Client: My target is a mycobacterial lipocalin-like domain-containing protein: MMTTTAEELRTKLIGAWTLESYESCALDGSDVTYPLGVDARGVIMYTPDGYMSAQLMRADRTPFDRDDPHHAHDNELAAAAGGYLSYAGPFSVVDDGLIAHHVEVSLLPNWIGGIQYRKAHLRDRYLELGPPEPIVLDGVPRNAKLVWRRS

My starting design is an 87-residue minibinder: MEAEFYRVLYRNDMALERLNRSPDFKSPEKRKEQAEILNFLIDYARRNKDKMSRQTLRIFRNSVRFFARKAEKKVGLTYQAAVKKLL

Here is the predicted structure of the unmutated complex.
Amino acid sequence: MMTTTAEELRTKLIGAWTLESYESCALDGSDVTYPLGVDARGVIMYTPDGYMSAQLMRADRTPFDRDDPHHAHDNELAAAAGGYLSYAGPFSVVDDGLIAHHVEVSLLPNWIGGIQYRKAHLRDRYLELGPPEPIVLDGVPRNAKLVWRRS
Amino acid sequence: MEAEFYRVLYRNDMALERLNRSPDFKSPEKRKEQAEILNFLIDYARRNKDKMSRQTLRIFRNSVRFFARKAEKKVGLTYQAAVKKLL
Repeated sequence: MMTTTAEELRTKLIGAWTLESYESCALDGSDVTYPLGVDARGVIMYTPDGYMSAQLMRADRTPFDRDDPHHAHDNELAAAAGGYLSYAGPFSVVDDGLIAHHVEVSLLPNWIGGIQYRKAHLRDRYLELGPPEPIVLDGVPRNAKLVWRRS
Repeated sequence: MEAEFYRVLYRNDMALERLNRSPDFKSPEKRKEQAEILNFLIDYARRNKDKMSRQTLRIFRNSVRFFARKAEKKVGLTYQAAVKKLL
């Protein structure tokens, strides 16, 4: 009977991880889609003092026409925001295999103050993260799976 | 002891999410259940604030504030003043 305590998972999370894949699918595993494209890039970091930062983006980001960010065109701003997922805050390990990301800052305003739970599965240099329950989008439940590789 | 505080948050967050997913989430029964959960979390935070680290207390307060805002928006419950006292 092996025990993977909250403290053991917490210790193993510490460090930086780079995104290998971000997939969404139907509950039976069919209808695979890629919310940030097939070549999504990202970094997730967990610090010893209890903070995390998640940065995920589409690979096909077009530079703005203007260098001054205060004068970017509206369509460029929308595309930049739509192709990125960013949040940071404290993290806690609720159970063996369950992480809570406590969102203090976020690109998506609706997430500020909330909690993003992740089922975690460590496998050598890989960390698999996904929501603990399917996410309902447009009335349809979907699974999500992010695969991270230790940097 | 710190892990217990996060388990309490998790269980009650999940309970609120299940209520919000219910087709009758605005019914008097479901609205009352949301109020009971929020009351419990506020009282729990008050009773345990001296046992929580500074970071844990901040996280707990922020989470309950978020739940209260969502409940006000979804079903008209008004707990923001009570939550503000926790901050």

How does it sit?

Consultant: Every structure and outcome here is computed, with nothing measured at the bench. On binder helix 1, Tyr6, Arg7, Tyr10, Asp13 and Met14 cover target Ser92, Val94, Leu98, His102 and Tyr117, while binder Arg21 pairs with target Glu133. On binder helix 3, Arg58, Ile59 and Phe66 meet target Tyr51, Pro90, His102, Glu104 and Ile112 through Gly114.

Client: In the first trial, binder Tyr10 lies against target Leu98 and Tyr117, and binder Phe66 against target Ile112, Gly113 and Gly114. Is binding tighter, looser or the same with p.Tyr10Ile plus p.Phe66Pro?

Consultant: Predicted to be far looser, with no reliable pose. Two aromatic faces disappear and proline probably distorts helix 3, but I cannot apportion the blame.

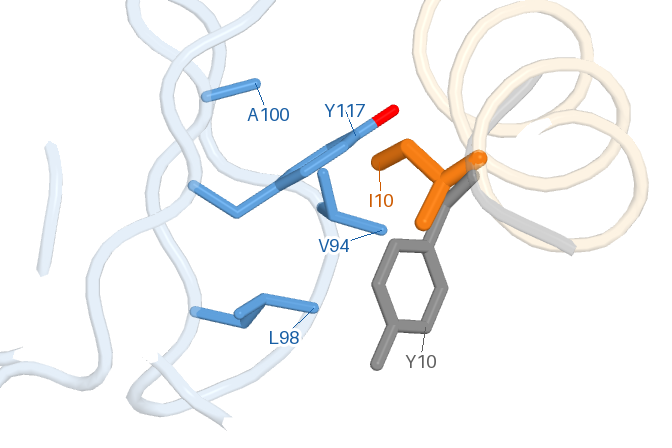
p.Tyr10Ile overlaid on the earlier pose, with the old side chain gray, the new orange, and target Val94, Leu98 and Tyr117 blue. Here and below, any dashes link polar atoms that lie close in one sampled model; the text goes by what most predictions agree on, which may be fewer bonds.

Client: Binder Gln55, on helix 3, grazes target Asp49, Gly50, Tyr51 and Pro90. Is p.Gln55Arg a help, a hindrance or neither?

Consultant: A predicted help, so this becomes the baseline, the design to build on and beat. Arginine hydrogen-bonds to target Asp49's backbone and rests on Tyr51, probably thanks to its longer reach.

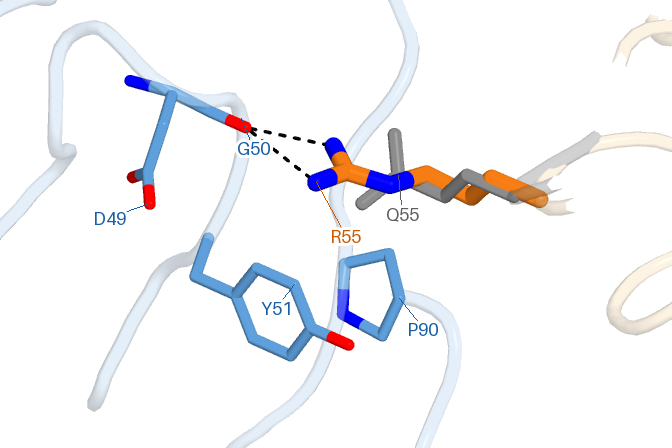
p.Gln55Arg with target Asp49, Gly50, Tyr51 and Pro90.

Client: Binder Ser63, on helix 3, brushes target Gly113 and Ile115. Would p.Ser63Asn hurt?

Consultant: Yes, it's predicted to hurt. Asparagine hydrogen-bonds to target His102 and Gly113's backbone and leans on Ile115, so the contacts don't explain the loss.

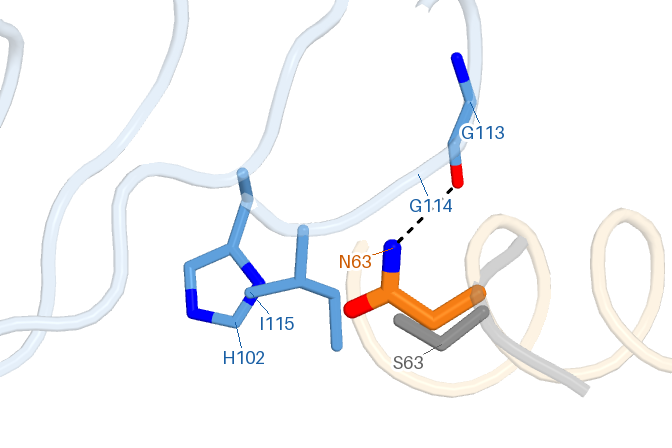
p.Ser63Asn with target His102, Gly113 and Ile115.

Client: Binder Asp13 rests on target Tyr117, and binder Asn62, on helix 3, skims target Gly113. Is complex formation favored by p.Asp13Ser plus p.Asn62Leu?

Consultant: Disfavored, in the prediction. Serine hydrogen-bonds to target Tyr117, but leucine finds little to bury against. Binder Tyr6 loses target His102, and binder Arg55 trades target Asp49 and Tyr51 for Phe91's backbone. Either substitution could be responsible.

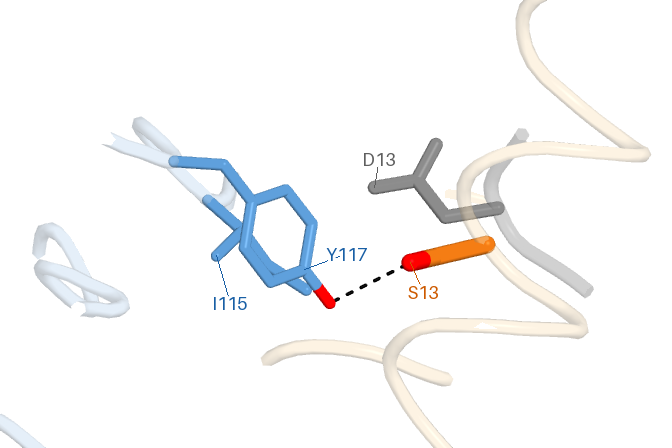
p.Asp13Ser with target Ile115 and Tyr117.

Client: Binder Tyr6 sits against target Ser92 and His102. Does p.Tyr6Gln disrupt association?

Consultant: Yes, modelled association weakens. Glutamine still touches target Ser92 and hydrogen-bonds to His102, leaving no obvious cause.

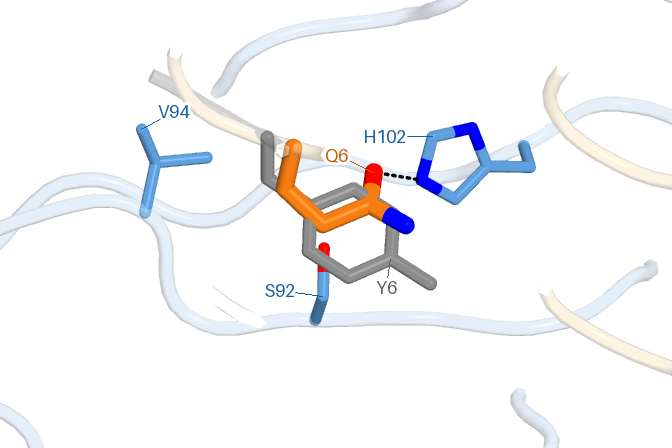
p.Tyr6Gln with target Ser92, Val94 and His102.

Client: Again binder Tyr6 touches target Ser92 and His102, and binder Asp13 touches target Tyr117. True or false: p.Tyr6Asp plus p.Asp13Ser would outperform the baseline.

Consultant: True, as predicted, and both carry forward. Aspartate hydrogen-bonds to target Ser92 and meets Val94, while serine stays against target Tyr117. Binder Arg21 regains its salt bridge with target Glu133. Shorter side chains may let helix 1 settle better, though neither substitution is tested alone.

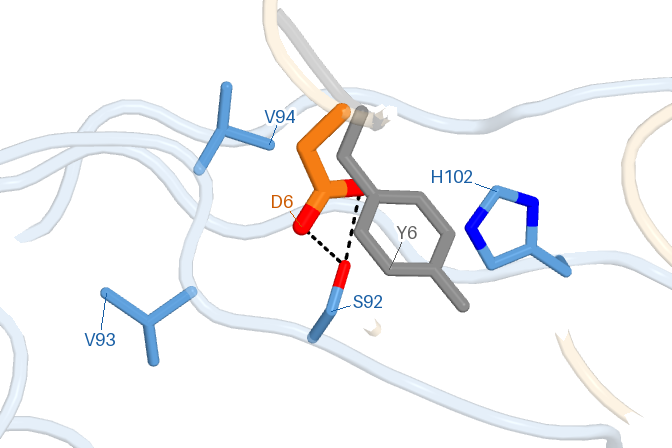
p.Tyr6Asp with target Ser92, Val94 and His102.

Client: With binder Asp6 now engaging target Ser92 and Val94, is p.Asp6Asn tighter, looser or the same?

Consultant: About the same predicted binding, so aspartate stays. Asparagine only skims target Ser92, Val93 and Val94, suggesting that neither the charge nor that hydrogen bond is essential.

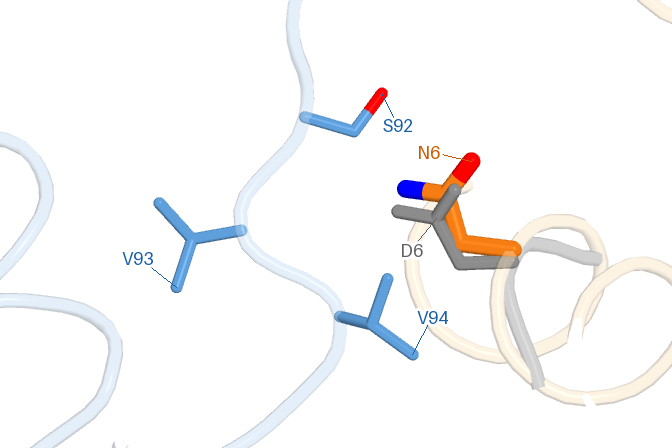
p.Asp6Asn with target Ser92, Val93 and Val94.

Client: Binder Ala3, on helix 1, has no lasting target contact. What is your verdict on p.Ala3Gln: help, hindrance or neither?

Consultant: An expected help, and it joins the baseline. Glutamine lies against target Val94 and hydrogen-bonds to its backbone. Binder Arg7 gains a salt bridge with target Asp95, and binder Tyr10 reaches target Val94. The longer, polar side chain plausibly anchors this end of the helix.

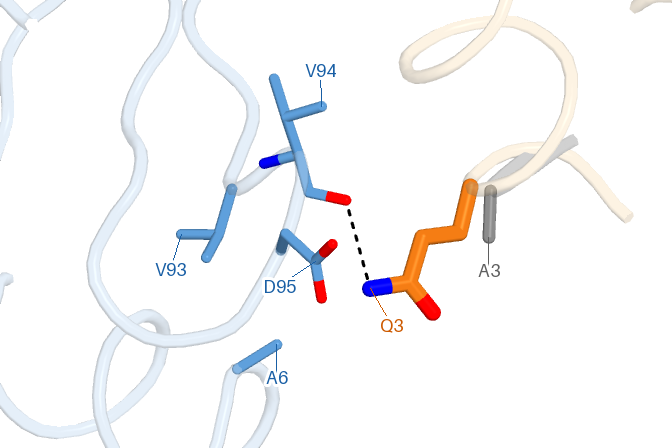
p.Ala3Gln with target Val93, Val94 and Asp95.

Client: Binder Arg7 pairs with target Asp95, and binder Ser63 now rests on target Ile115. Would p.Arg7Lys plus p.Ser63Asn hurt?

Consultant: Yes, binding is predicted to suffer. Lysine only grazes target Val94 and Asp95, while asparagine keeps target Ile115. Binder Phe66 gains target Trp111, and binder Tyr10 loses target Val94. I suspect the asparagine, given its earlier trial.

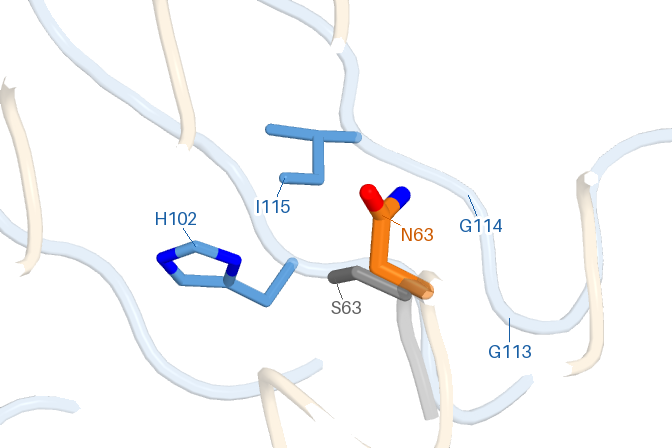
p.Ser63Asn beside target His102, Gly113 and Ile115.

Client: Is complex formation favored or disfavored by p.Arg7Lys alone, replacing the partner of target Asp95?

Consultant: Neither; predicted formation is about the same, and arginine stays. The salt bridge fades to a glancing contact, so it looks dispensable, which further implicates the asparagine in the paired trial.

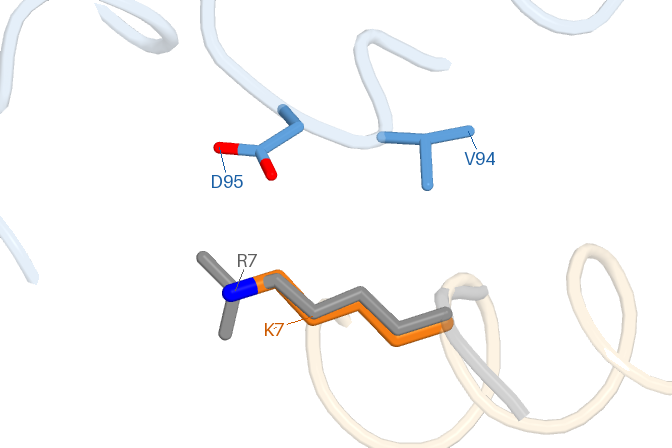
p.Arg7Lys with target Val94 and Asp95.

Client: Binder Arg21 forms a salt bridge with target Glu133. Does p.Arg21Ala disrupt association?

Consultant: No, modelled association is essentially unaffected, and the baseline stands. Alanine makes no lasting contact. Perhaps the bridge adds little because water competes for both charges.

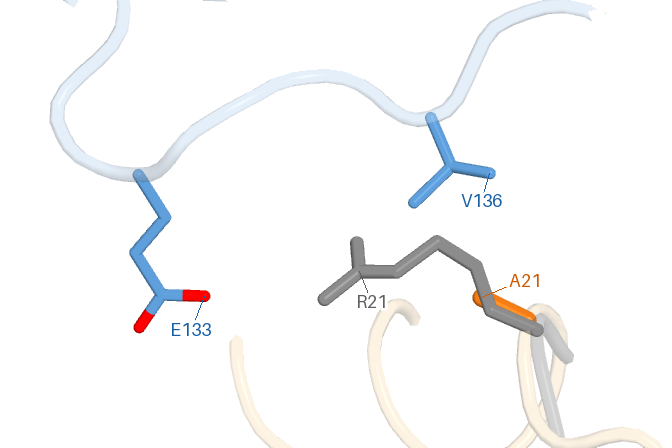
p.Arg21Ala with target Glu133 and Val136.

Client: True or false: p.Arg21Leu, replacing that same partner of target Glu133, would outperform the baseline.

Consultant: False, the two are predicted to tie, so arginine remains. Leucine finds target Val136, a hydrophobic contact that apparently brings no net benefit.

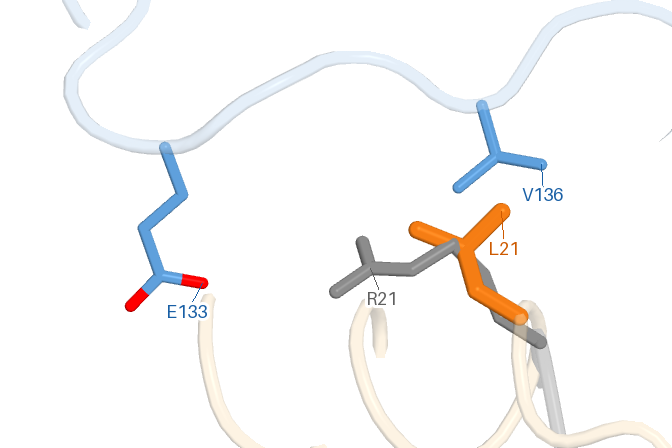
p.Arg21Leu with target Glu133 and Val136.

Client: Binder Asn62 lightly brushes target Glu104 and Gly113. Tighter, looser or the same with p.Asn62Arg?

Consultant: Computed binding is about the same, so it isn't kept. Arginine contacts both and forms a salt bridge with target Glu104. However, binder Arg55 loses target Pro90, and binder Arg58 loses its hydrogen bond to target Tyr51, possibly cancelling the gain.

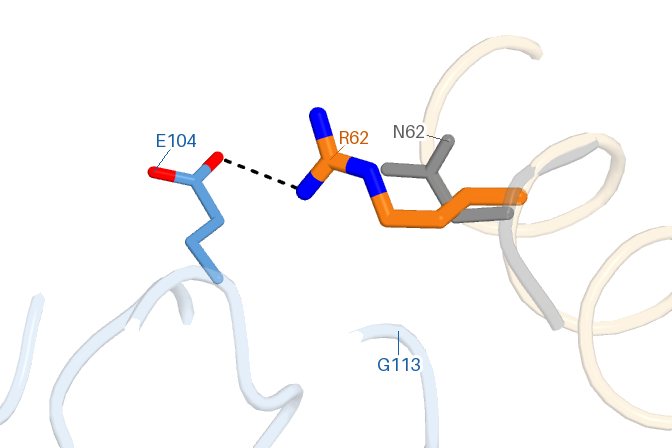
p.Asn62Arg with target Glu104 and Gly113.

Client: Binder Glu17, on helix 1, has no consistent target contact, while binder Ser63 touches target Ile115. Is p.Glu17Arg plus p.Ser63Asn a help, a hindrance or neither?

Consultant: A predicted hindrance. Arginine hydrogen-bonds to target Ile115's backbone and asparagine lies against that residue, but binder Tyr10 loses target Val94. The asparagine is again the likely cause, and the arginine's own effect is unknown.

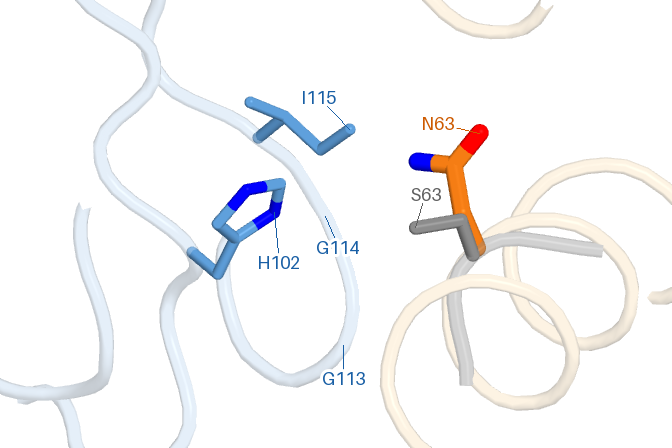
p.Ser63Asn near target His102, Gly114 and Ile115.

Client: Binder Arg21 pairs with target Glu133, and binder Phe66 covers target Gly113 and Gly114. Would p.Arg21Met plus p.Phe66Ser hurt?

Consultant: Yes, it's expected to hurt. Methionine meets target Val136, serine keeps only target Gly113, and binder Arg55 loses target Pro90. Since binder position 21 tolerates other substitutions, the missing ring is the likelier cause: glycines expose backbone that a flat aromatic face can cover.

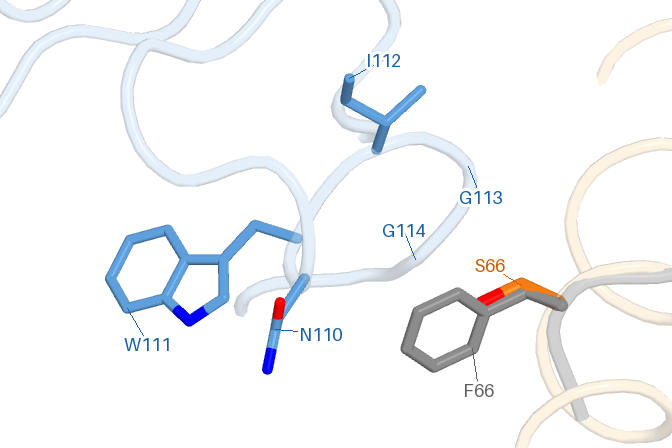
p.Phe66Ser with target Ile112, Gly113 and Gly114.

Client: Binder Ser13 sits against target Tyr117. Is complex formation favored or disfavored by p.Ser13Tyr?

Consultant: Neither, by prediction, so serine stays. Tyrosine also contacts target Tyr117, and binder Phe66 gains target Ile112. Binder Leu9, Tyr10 and Arg55 lose target Ile115, Val94 and Pro90 respectively, so the extra bulk seems merely to redistribute contacts.

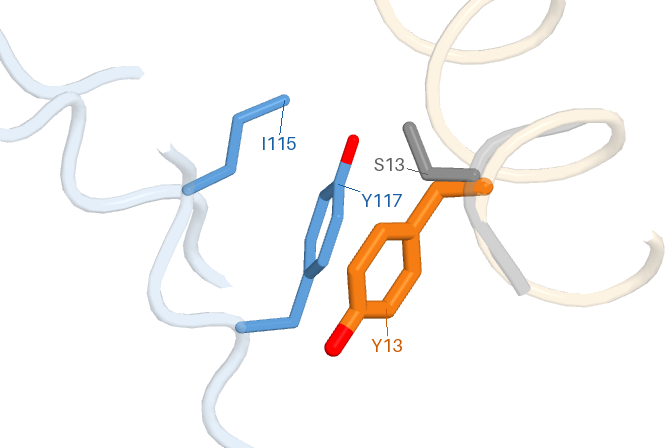
p.Ser13Tyr with target Ile115 and Tyr117.

Client: Which design is best overall?

Consultant: The one carrying p.Ala3Gln, p.Tyr6Asp, p.Asp13Ser and p.Gln55Arg: MEQEFDRVLYRNSMALERLNRSPDFKSPEKRKEQAEILNFLIDYARRNKDKMSRRTLRIFRNSVRFFARKAEKKVGLTYQAAVKKLL

Its predicted binding is far better than the starting design's, and its interface is modelled with confidence.

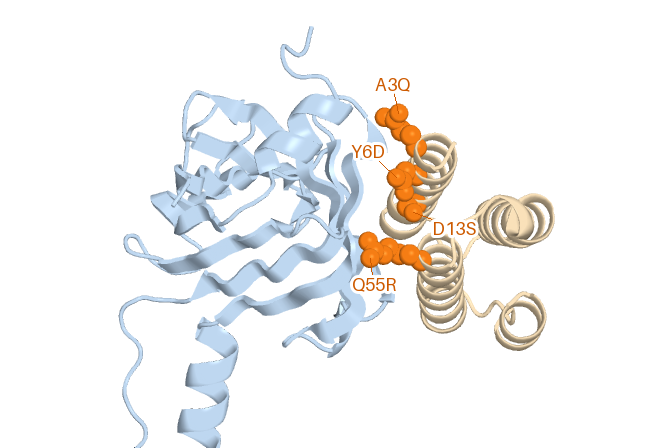
The final complex, with the target pale blue, the binder pale orange and the changed side chains as orange spheres.

Client: What does this target want from a binder?

Consultant: The predictions favor long hydrogen-bonding side chains that reach its backbone: binder Gln3 at target Val94, and binder Arg55 at target Asp49 and Gly50.

On binder helix 1, they favor a short polar residue, aspartate or asparagine, at position 6, alongside Ser13, where tyrosine is also tolerated. Binder Tyr10 is probably worth keeping as an aromatic cover for target Val94, Leu98 and Tyr117.

On binder helix 3, they favor small Ser63 and, probably, aromatic Phe66 over the target's glycines. Binder Arg58 supplies a positive charge for target Glu104, and binder Ile59 a hydrophobic surface for target Pro90 and His102, though neither is varied.

The predictions argue against asparagine at binder position 63, glutamine at 6 and, judging from paired substitutions, proline or serine at 66. Salt bridges from binder positions 7, 21 and 62 each make little predicted difference, so an added contact is worth judging by what happens across the whole interface.